# Shaping a nanobody against a DUF1488 protein

The target is a DUF1488 domain-containing protein from a Deltaproteobacteria bacterium. Its site combines strands, one with an exposed backbone edge, and neighbouring loops rich in acidic residues. The binder is a nanobody of 118 residues. All structures and binding outcomes here are computed, not measured.

Target sequence: MDVEFGADEWFDHQRRKIVWFSAVVDEKCIDCGISIEALADHFGAFHDNPLPAFRNHRERIREVAARLIRERRFEDDGTIVIRSADLLQH

Starting nanobody: EVQLVESGGGLVQPGGSLRLSCTASGMLFSFKIMGWYRQAPGNQRELAATITFRGKINYADSVKGRFTISRDKNTVYLQMNSLKPEDTAVYYCHLLRPYLGSPDLEYWGQGTQVTVSS

A model of the two together, with the target as the first chain:
Amino acid sequence: MDVEFGADEWFDHQRRKIVWFSAVVDEKCIDCGISIEALADHFGAFHDNPLPAFRNHRERIREVAARLIRERRFEDDGTIVIRSADLLQH
Amino acid sequence: EVQLVESGGGLVQPGGSLRLSCTASGMLFSFKIMGWYRQAPGNQRELAATITFRGKINYADSVKGRFTISRDKNTVYLQMNSLKPEDTAVYYCHLLRPYLGSPDLEYWGQGTQVTVSS
């Protein structure tokens, strides 16, 4: 299963407090996210400005998202959301 | 909020040219399919051209060789050459994001009138 990631990320401060990014598998999009709590705990993010920490660790975050996709660990809405526990594996 | 902003329509004589543009704004959208559909009075809306996020292009048979679709990031262009009266229609920008395991997201522009008349 080949997972490809888009170059874009955005922070949804008003809702779920997640940094979102996009993946594609078999020409179909998957919305991926990492919680601000996971970013803060593992990558030193600031809660009001998490994008720099995301960008500094983008490749590691993408690797974790790809693992969750391959393990079929989708949320009920079809998204992938990385939480702190997912970063402790390995 | 996603918005599609179209421009470039107008009135042109047969054999003339127009260039349509459509810019997607709002949340950033990697991996989108964009294109143009058209609707003449009394007809169903029909495909004119699409371009995928990998650059695959499809044209309706009625426009092949005359229309060229291209893309620059969030903007899609339709160069329309050798225009004929039968090209007269409202042209709608279309955006699709196909999703795995979820309904696709689909957006339409408000439309821009193209009129080919003497």

Numbering is sequential along each chain, not by an antibody scheme. Initially, the nanobody's CDR1 loop lies across target Glu4 to Asp8 and Ser22 to Val24, CDR2 meets target Glu4 and Glu27, and CDR3 follows target Lys28 to Asp31. Every mutation is in the nanobody, and each step is compared with the parent sequence, the best design so far.

## Step 1: Tyr99Met

Q: In CDR3, Tyr99 rests against target Cys29 and Asp31 and hydrogen-bonds to the latter. What does methionine do here?

A: The modelled interaction gets stronger, and Met99 is kept. It touches only target Cys29, while binder Ser30 gains a hydrogen bond to the target's Ala7 backbone. A flexible side chain may let the loops settle better.

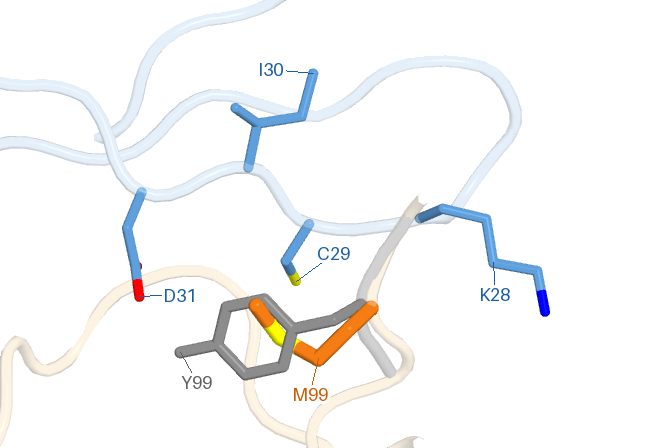
Tyr99Met near target Cys29 and Asp31, with the old side chain gray, the new one orange and target residues blue. These views use one predicted model apiece and draw its polar contacts as dashes; only those that persist from model to model count as bonds in the text.

## Step 2: Phe29Pro + Ser30Lys + Phe53Arg + Arg97Lys

Q: Phe29 and Ser30 hydrogen-bond to target Asp8, Phe53 leans on target Glu27, and Arg97 pairs with target Asp31. How do proline and these basic residues fare?

A: The variant is predicted to bind far worse and is dropped. No reliable pose emerges. Proline lacks a backbone NH to donate, which may contribute.

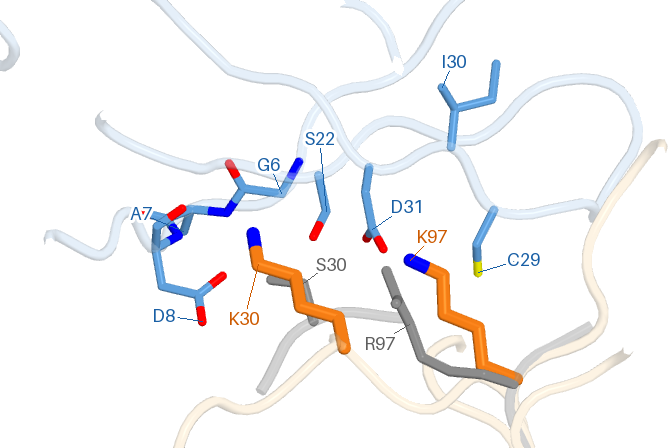
Ser30Lys and Arg97Lys, laid onto the parent's pose, near target Asp8 and Asp31.

## Step 3: Pro98Glu + Leu100Tyr

Q: Pro98 and Leu100 both hydrogen-bond, backbone to backbone, with target Cys29, and Leu100 touches target Lys28 and Ile30. What happens when both change?

A: The pair is predicted to be strongly deleterious, so the parent stays. The binder's placement becomes uncertain, and neither mutation can yet be singled out.

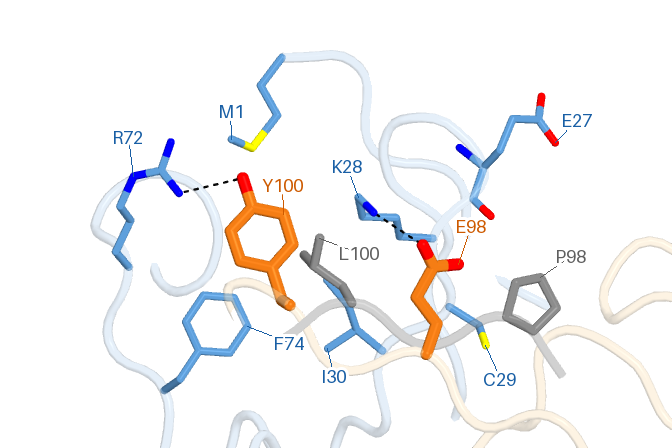
Pro98Glu and Leu100Tyr near target Lys28, Cys29 and Ile30.

## Step 4: Leu28Gly + Phe31Tyr

Q: In CDR1, Leu28 nestles against target Asp8 to Trp10, Trp20 and Phe21. Phe31 covers target Glu4 to Gly6, Ser22 to Val24, and Cys29. What if one shrinks and the other gains a hydroxyl?

A: This is expected to be a weaker binder and is set aside. Gly28 merely grazes target Asp8 and Trp10, and Tyr31 retains only target Val24 and Cys29. Lost nonpolar packing is the likely cost.

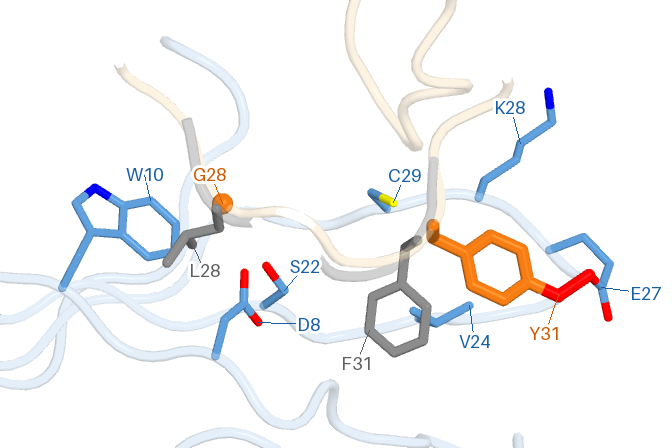
Leu28Gly and Phe31Tyr near target Asp8, Trp10, Val24 and Cys29.

## Step 5: Thr52Asp + Asn58Lys

Q: Neither CDR2 residue makes lasting contact with the target. Does charging them matter?

A: The change is predicted to be neutral, and the parent stands. The new side chains also stay clear of the target.

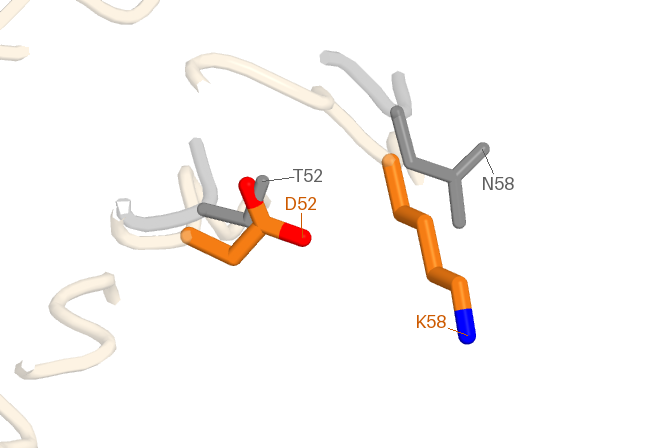
Thr52Asp and Asn58Lys, with no target residue close enough to draw.

## Step 6: Pro98Glu

Q: Pro98 bonds through its backbone to target Cys29. What does glutamate do on its own?

A: The modelled interaction gets much weaker, with no dependable pose, and the mutation is discarded. Proline's ring may be holding CDR3 in shape. This mutation could suffice to explain step 3.

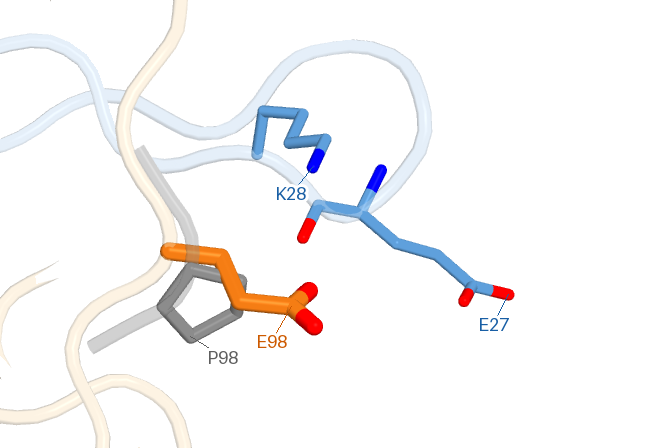
Pro98Glu near target Glu27 and Lys28.

## Step 7: Asn58Lys + Leu100Tyr

Q: Asn58 sits away from the target, while Leu100 touches target Lys28 and Ile30. What do lysine and tyrosine bring?

A: The pair is predicted to be beneficial and joins the parent sequence. Tyr100 keeps leucine's contacts and extends to target Val25 and Phe74. Since Lys58 touches nothing, the ring's wider nonpolar reach is the likelier cause, though it is not tested alone.

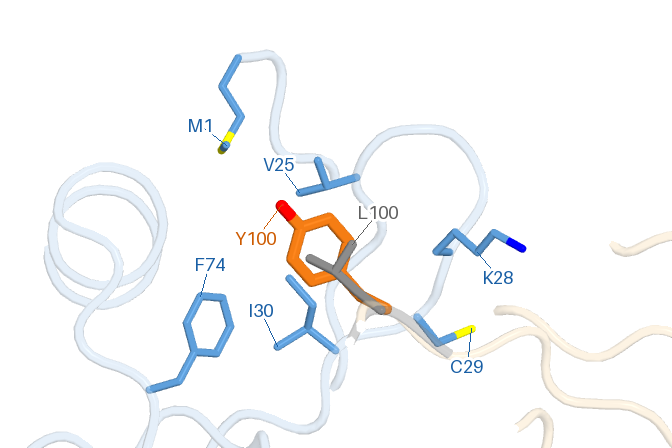
Leu100Tyr among target Val25, Lys28, Ile30 and Phe74.

## Step 8: Pro98Glu + Ser102Ala

Q: Pro98 holds the backbone of target Cys29, and Ser102 has no stable partner. How does this CDR3 pair fare?

A: It is predicted to bind much worse and is not kept. Glu98 preserves the backbone bond, but the pose shifts and binder Leu28 loses target Asp8, Glu9 and Phe21. A change in CDR3 can apparently unseat CDR1.

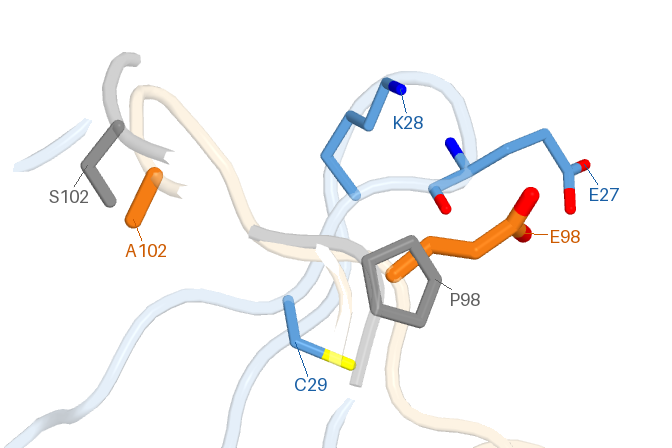
Pro98Glu and Ser102Ala, with target Glu27, Lys28 and Cys29.

## Step 9: Phe29Arg + Phe53Asn

Q: Phe29 lies against target Asp8 and bonds to it through the backbone, while Phe53 touches target Glu27. What if both turn polar?

A: The modelled interaction gets weaker, leaving the parent unchanged. In a shifted pose, Arg29 forms a salt bridge with target Asp31, and binder Lys32 and Arg97 pair with target Glu27 and Asp8. These bridges seemingly cannot offset the packing lost at binder positions 28 and 53.

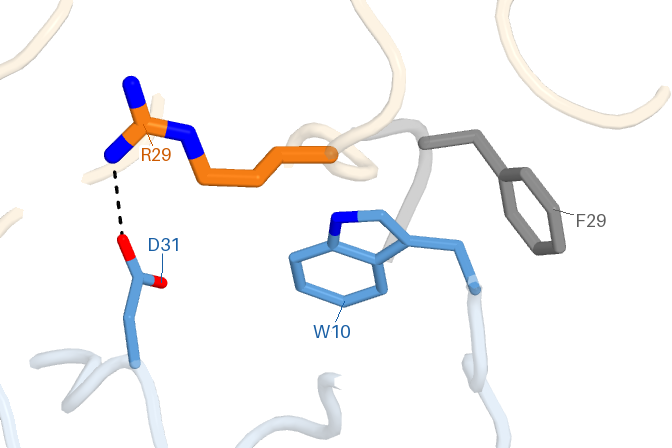
Phe29Arg near target Trp10 and Asp31, with the old binder laid onto the new pose.

## Step 10: Phe29Tyr + Phe31Ala + Met99Tyr + Tyr100Trp

Q: Phe29 meets target Asp8, Phe31 spans target Glu4 to Gly6 and Ser22 to Val24, Met99 touches target Cys29, and Tyr100 reaches target Phe74. What does redistributing the rings do?

A: The result is expected to be a far weaker binder and is dropped. It has no convincing placement. Removing the Phe31 ring is one plausible cause among several.

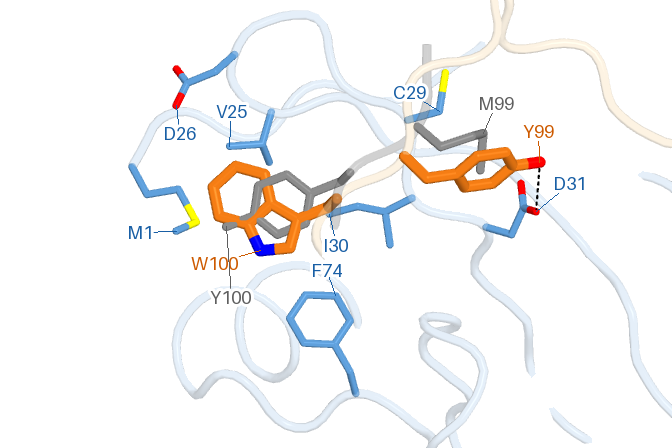
Met99Tyr and Tyr100Trp near target Cys29, Asp31 and Phe74.

## Step 11: Pro98Glu

Q: Pro98 still bonds to target Cys29. What does glutamate alone do in a parent carrying Lys58 and Tyr100?

A: It is predicted to be strongly deleterious, and proline stays. The pose is unresolved, so those additions evidently do not compensate.

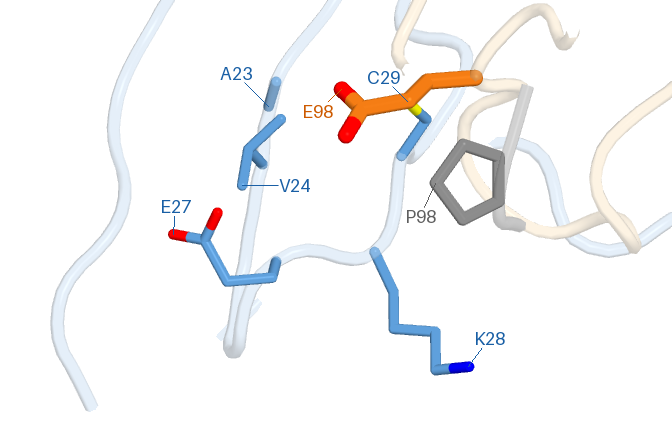
Pro98Glu, laid onto the parent's pose, near target Glu27, Lys28 and Cys29.

## Step 12: Phe29Tyr

Q: Phe29 contacts target Asp8 by packing and a backbone hydrogen bond. What difference does a hydroxyl make?

A: The variant is predicted to bind worse, and Phe29 remains. Tyr29 leaves target Asp8 for Phe21, Ser22 and Asp31, while binder Leu28 loses target Asp8, Glu9 and Phe21. The relocated ring probably displaces its neighbour.

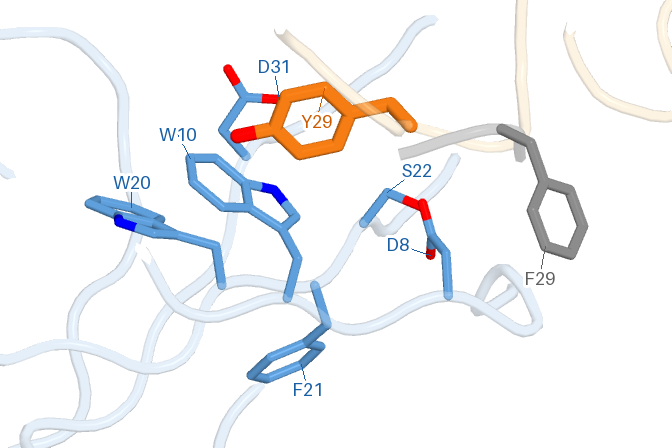
Phe29Tyr near target Asp8, Phe21, Ser22 and Asp31.

## Step 13: Leu28Phe + Phe29Leu + Phe53Ala + Arg97Trp

Q: Leu28 sits by target Trp10 and Phe21, Phe29 by target Asp8, Phe53 by target Glu27, and Arg97 bridges to target Asp31. How does this nonpolar set fare?

A: The modelled interaction gets far weaker, and the set is rejected. Without a trustworthy pose the cause is unclear, though tryptophan cannot form arginine's salt bridge.

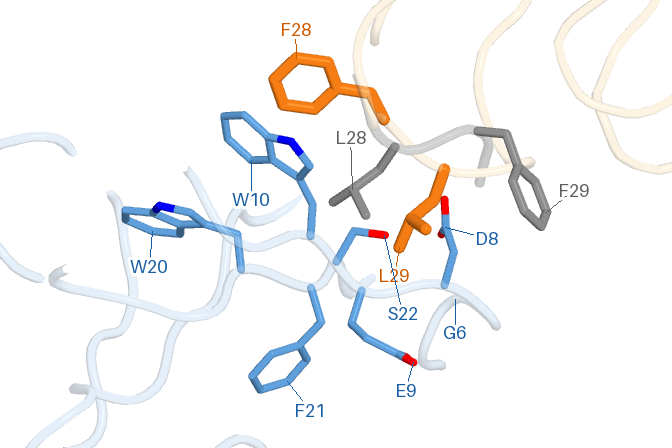
Leu28Phe and Phe29Leu, laid onto the parent's pose, near target Asp8, Trp10 and Phe21.

## Step 14: Pro98Ser + Tyr100Phe

Q: Both residues bond to the backbone of target Cys29, and Tyr100 covers target Val25, Lys28, Ile30 and Phe74. What follows from serine and phenylalanine?

A: The pair is predicted to bind far worse, so the parent holds. No settled pose appears. Losing proline's rigidity is a suspect, but the missing hydroxyl could also matter.

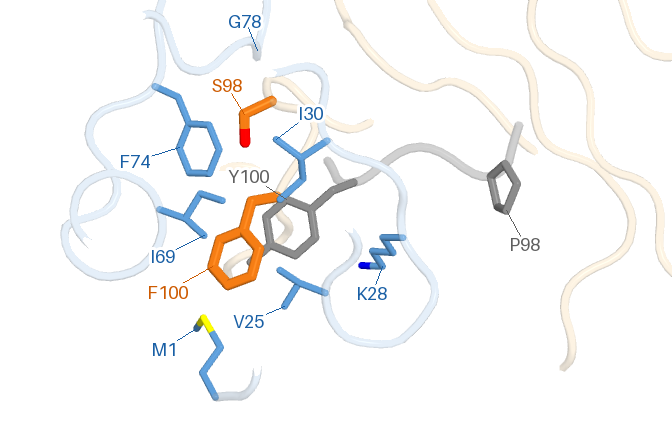
Pro98Ser and Tyr100Phe near target Val25, Ile30 and Phe74.

## Step 15: Ile57Thr + Pro98Glu + Gly101Ala + Ser102Ala

Q: Of these residues, only Pro98 steadily engages the target, at Cys29. What does the combination do?

A: It is expected to be a stronger binder and becomes the parent sequence. Glu98 keeps the backbone bond, Ala101 rests on target Phe74, Ala102 brushes target Asp77 and Gly78, and Thr57 makes no lasting contact. Only Ile57Thr and Gly101Ala separate this from step 8, so one or both rescue that variant. Perhaps alanine, stiffer than glycine, restores the order that proline supplied.

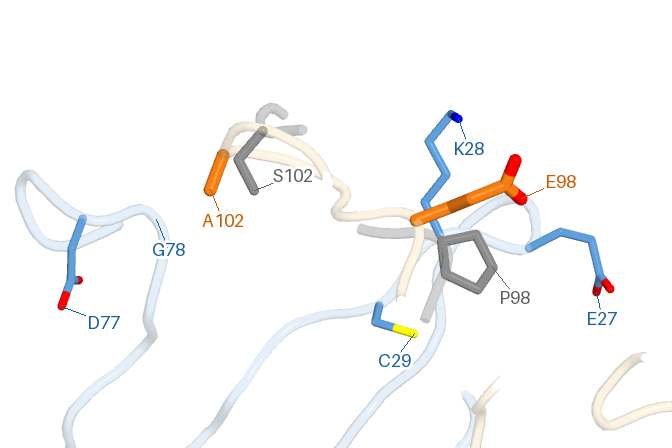
Pro98Glu and Ser102Ala near target Cys29, Asp77 and Gly78.

## Step 16: Gly26Arg + Phe29Trp + Phe31Gly + Ala102Gly

Q: Gly26 skims target Trp10, Phe29 holds target Asp8, Phe31 spreads from target Glu4 to Val24, and Ala102 skims target Asp77 and Gly78. What if the first two grow and the others shrink?

A: The set is predicted to be strongly deleterious and is discarded. Arg26 reaches target Trp10 and Trp29 moves to target Gly6, but Gly31 hardly meets the surface and binder Ser30 releases target Asp8. The added bulk probably cannot replace Phe31's packing.

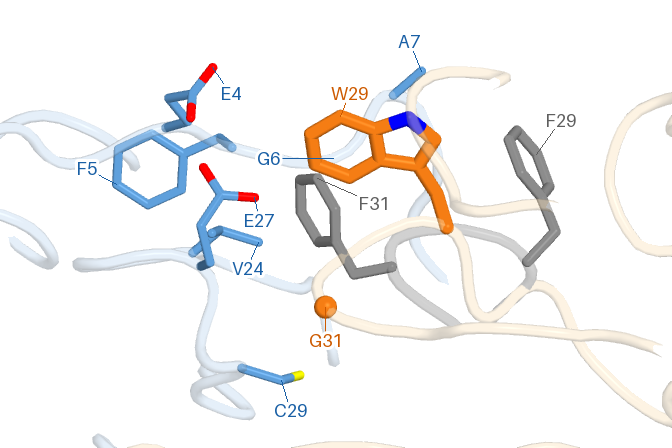
Phe29Trp and Phe31Gly near target Phe5, Gly6 and Val24.

## Step 17: Gly26Leu + Leu28Tyr + Ser30Trp + Ala101Ser

Q: Gly26 and Leu28 border target Trp10, Ser30 hydrogen-bonds to target Ala7 and Asp8, and Ala101 touches target Phe74. How do larger residues fare?

A: The modelled interaction gets much weaker, and none is kept. Leu26 makes no stable contact, Tyr28 retains only target Trp10, and Trp30 trades serine's bonds for target Val24. Ser101 still meets target Phe74, suggesting that the trouble lies in a crowded CDR1.

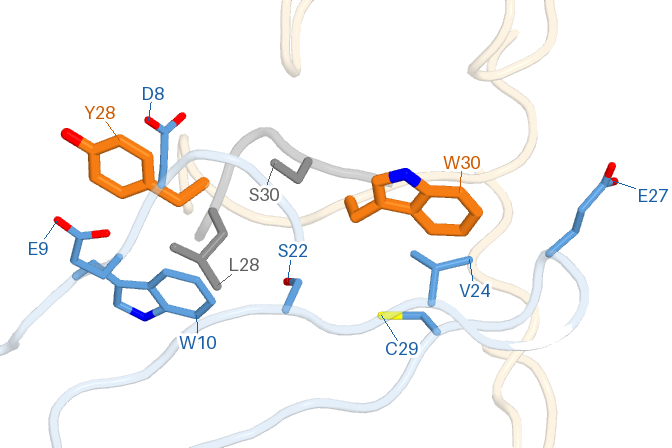
Leu28Tyr and Ser30Trp near target Asp8, Trp10 and Val24.

## Step 18: Leu28Lys + Arg97Ile + Tyr100Glu + Ala102Gly

Q: Leu28 and Tyr100 lie on nonpolar patches around target Phe21 and Phe74, Arg97 pairs with target Asp31, and Ala102 grazes target Gly78. What does moving the charges do?

A: This is expected to be a much weaker binder, and the parent stays. Lys28 holds only target Trp10, and Ile97 gives up the salt bridge. Glu100 gains one with target Arg72 but loses target Val25 and Phe74. Charge seems a poor substitute for that packing.

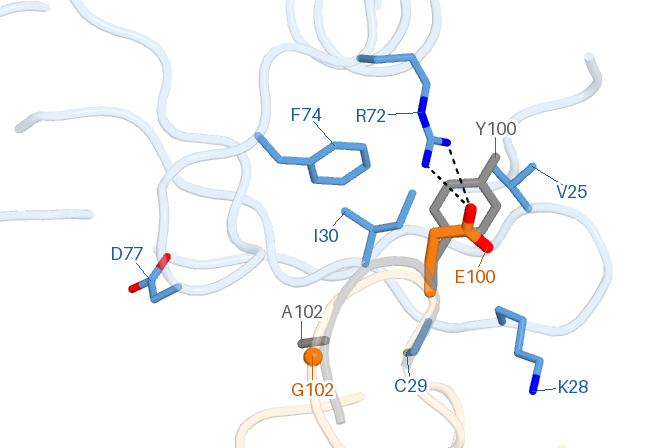
Tyr100Glu and Ala102Gly near target Arg72, Phe74 and Asp77.

## Step 19: Phe31Tyr

Q: Phe31 lies over target Glu4 to Gly6 and Ser22 to Val24. What does tyrosine do alone?

A: It is predicted to bind worse and is not adopted. Tyr31 keeps those contacts, adds target Cys29 and hydrogen-bonds to the backbone of target Phe5 and Gly6, while binder Phe53 loses target Glu27. The contacts do not clearly explain the result, though burying a hydroxyl may be costly.

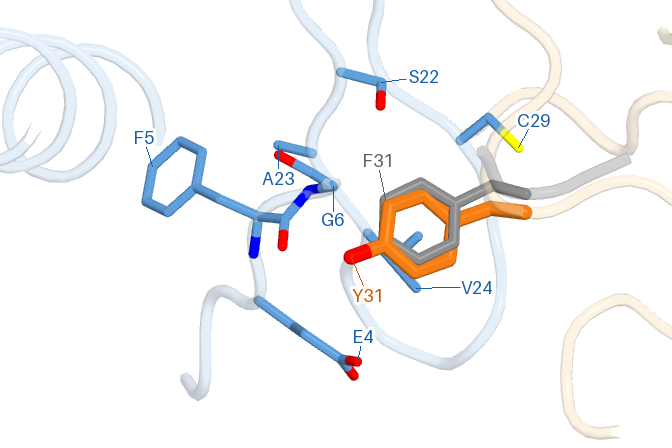
Phe31Tyr among target Phe5, Gly6, Ser22 and Val24.

## The resulting design

The best design comes from step 15 and carries Ile57Thr + Asn58Lys + Pro98Glu + Tyr99Met + Leu100Tyr + Gly101Ala + Ser102Ala. It is predicted to bind far better than the starting nanobody, with a confidently modelled interface.

Final nanobody: EVQLVESGGGLVQPGGSLRLSCTASGMLFSFKIMGWYRQAPGNQRELAATITFRGKTKYADSVKGRFTISRDKNTVYLQMNSLKPEDTAVYYCHLLREMYAAPDLEYWGQGTQVTVSS

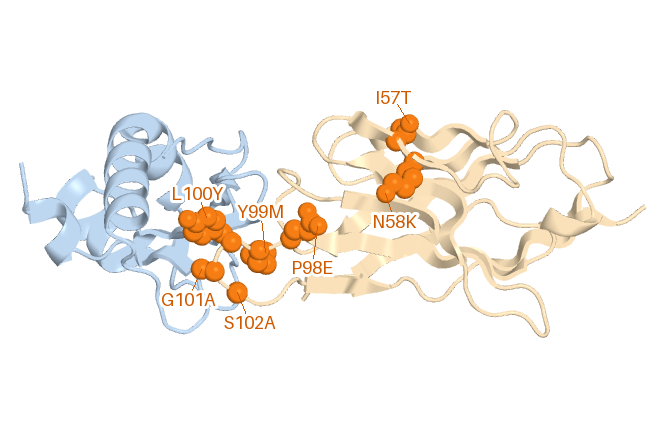
The final complex, with the target pale blue, the binder pale orange and side chains that differ from the start as orange spheres.

## What this target wants from a binder

The predictions favor leaving CDR1 intact: aliphatic Leu28 against target Trp10, Trp20 and Phe21, Phe29 and a small hydrogen-bonding Ser30 at target Asp8, and Phe31 between target Gly6 and Val24. The best design also keeps Phe53 against target Val24 and Glu27, and uses Arg54 and Arg97 for salt bridges to target Glu4, Glu27 and Asp31.

In CDR3, they favor backbone bonds from positions 98 and 100 to target Cys29, flexible methionine at 99, and Tyr100 and a small Ala101 reaching target Phe74. Position 98 depends on context: glutamate succeeds only alongside Thr57, Ala101 and Ala102, and proline is otherwise the safer choice.

The predictions disfavor tyrosine at 29 or 31, along with combinations that strip or crowd CDR1 or trade nonpolar packing for new salt bridges.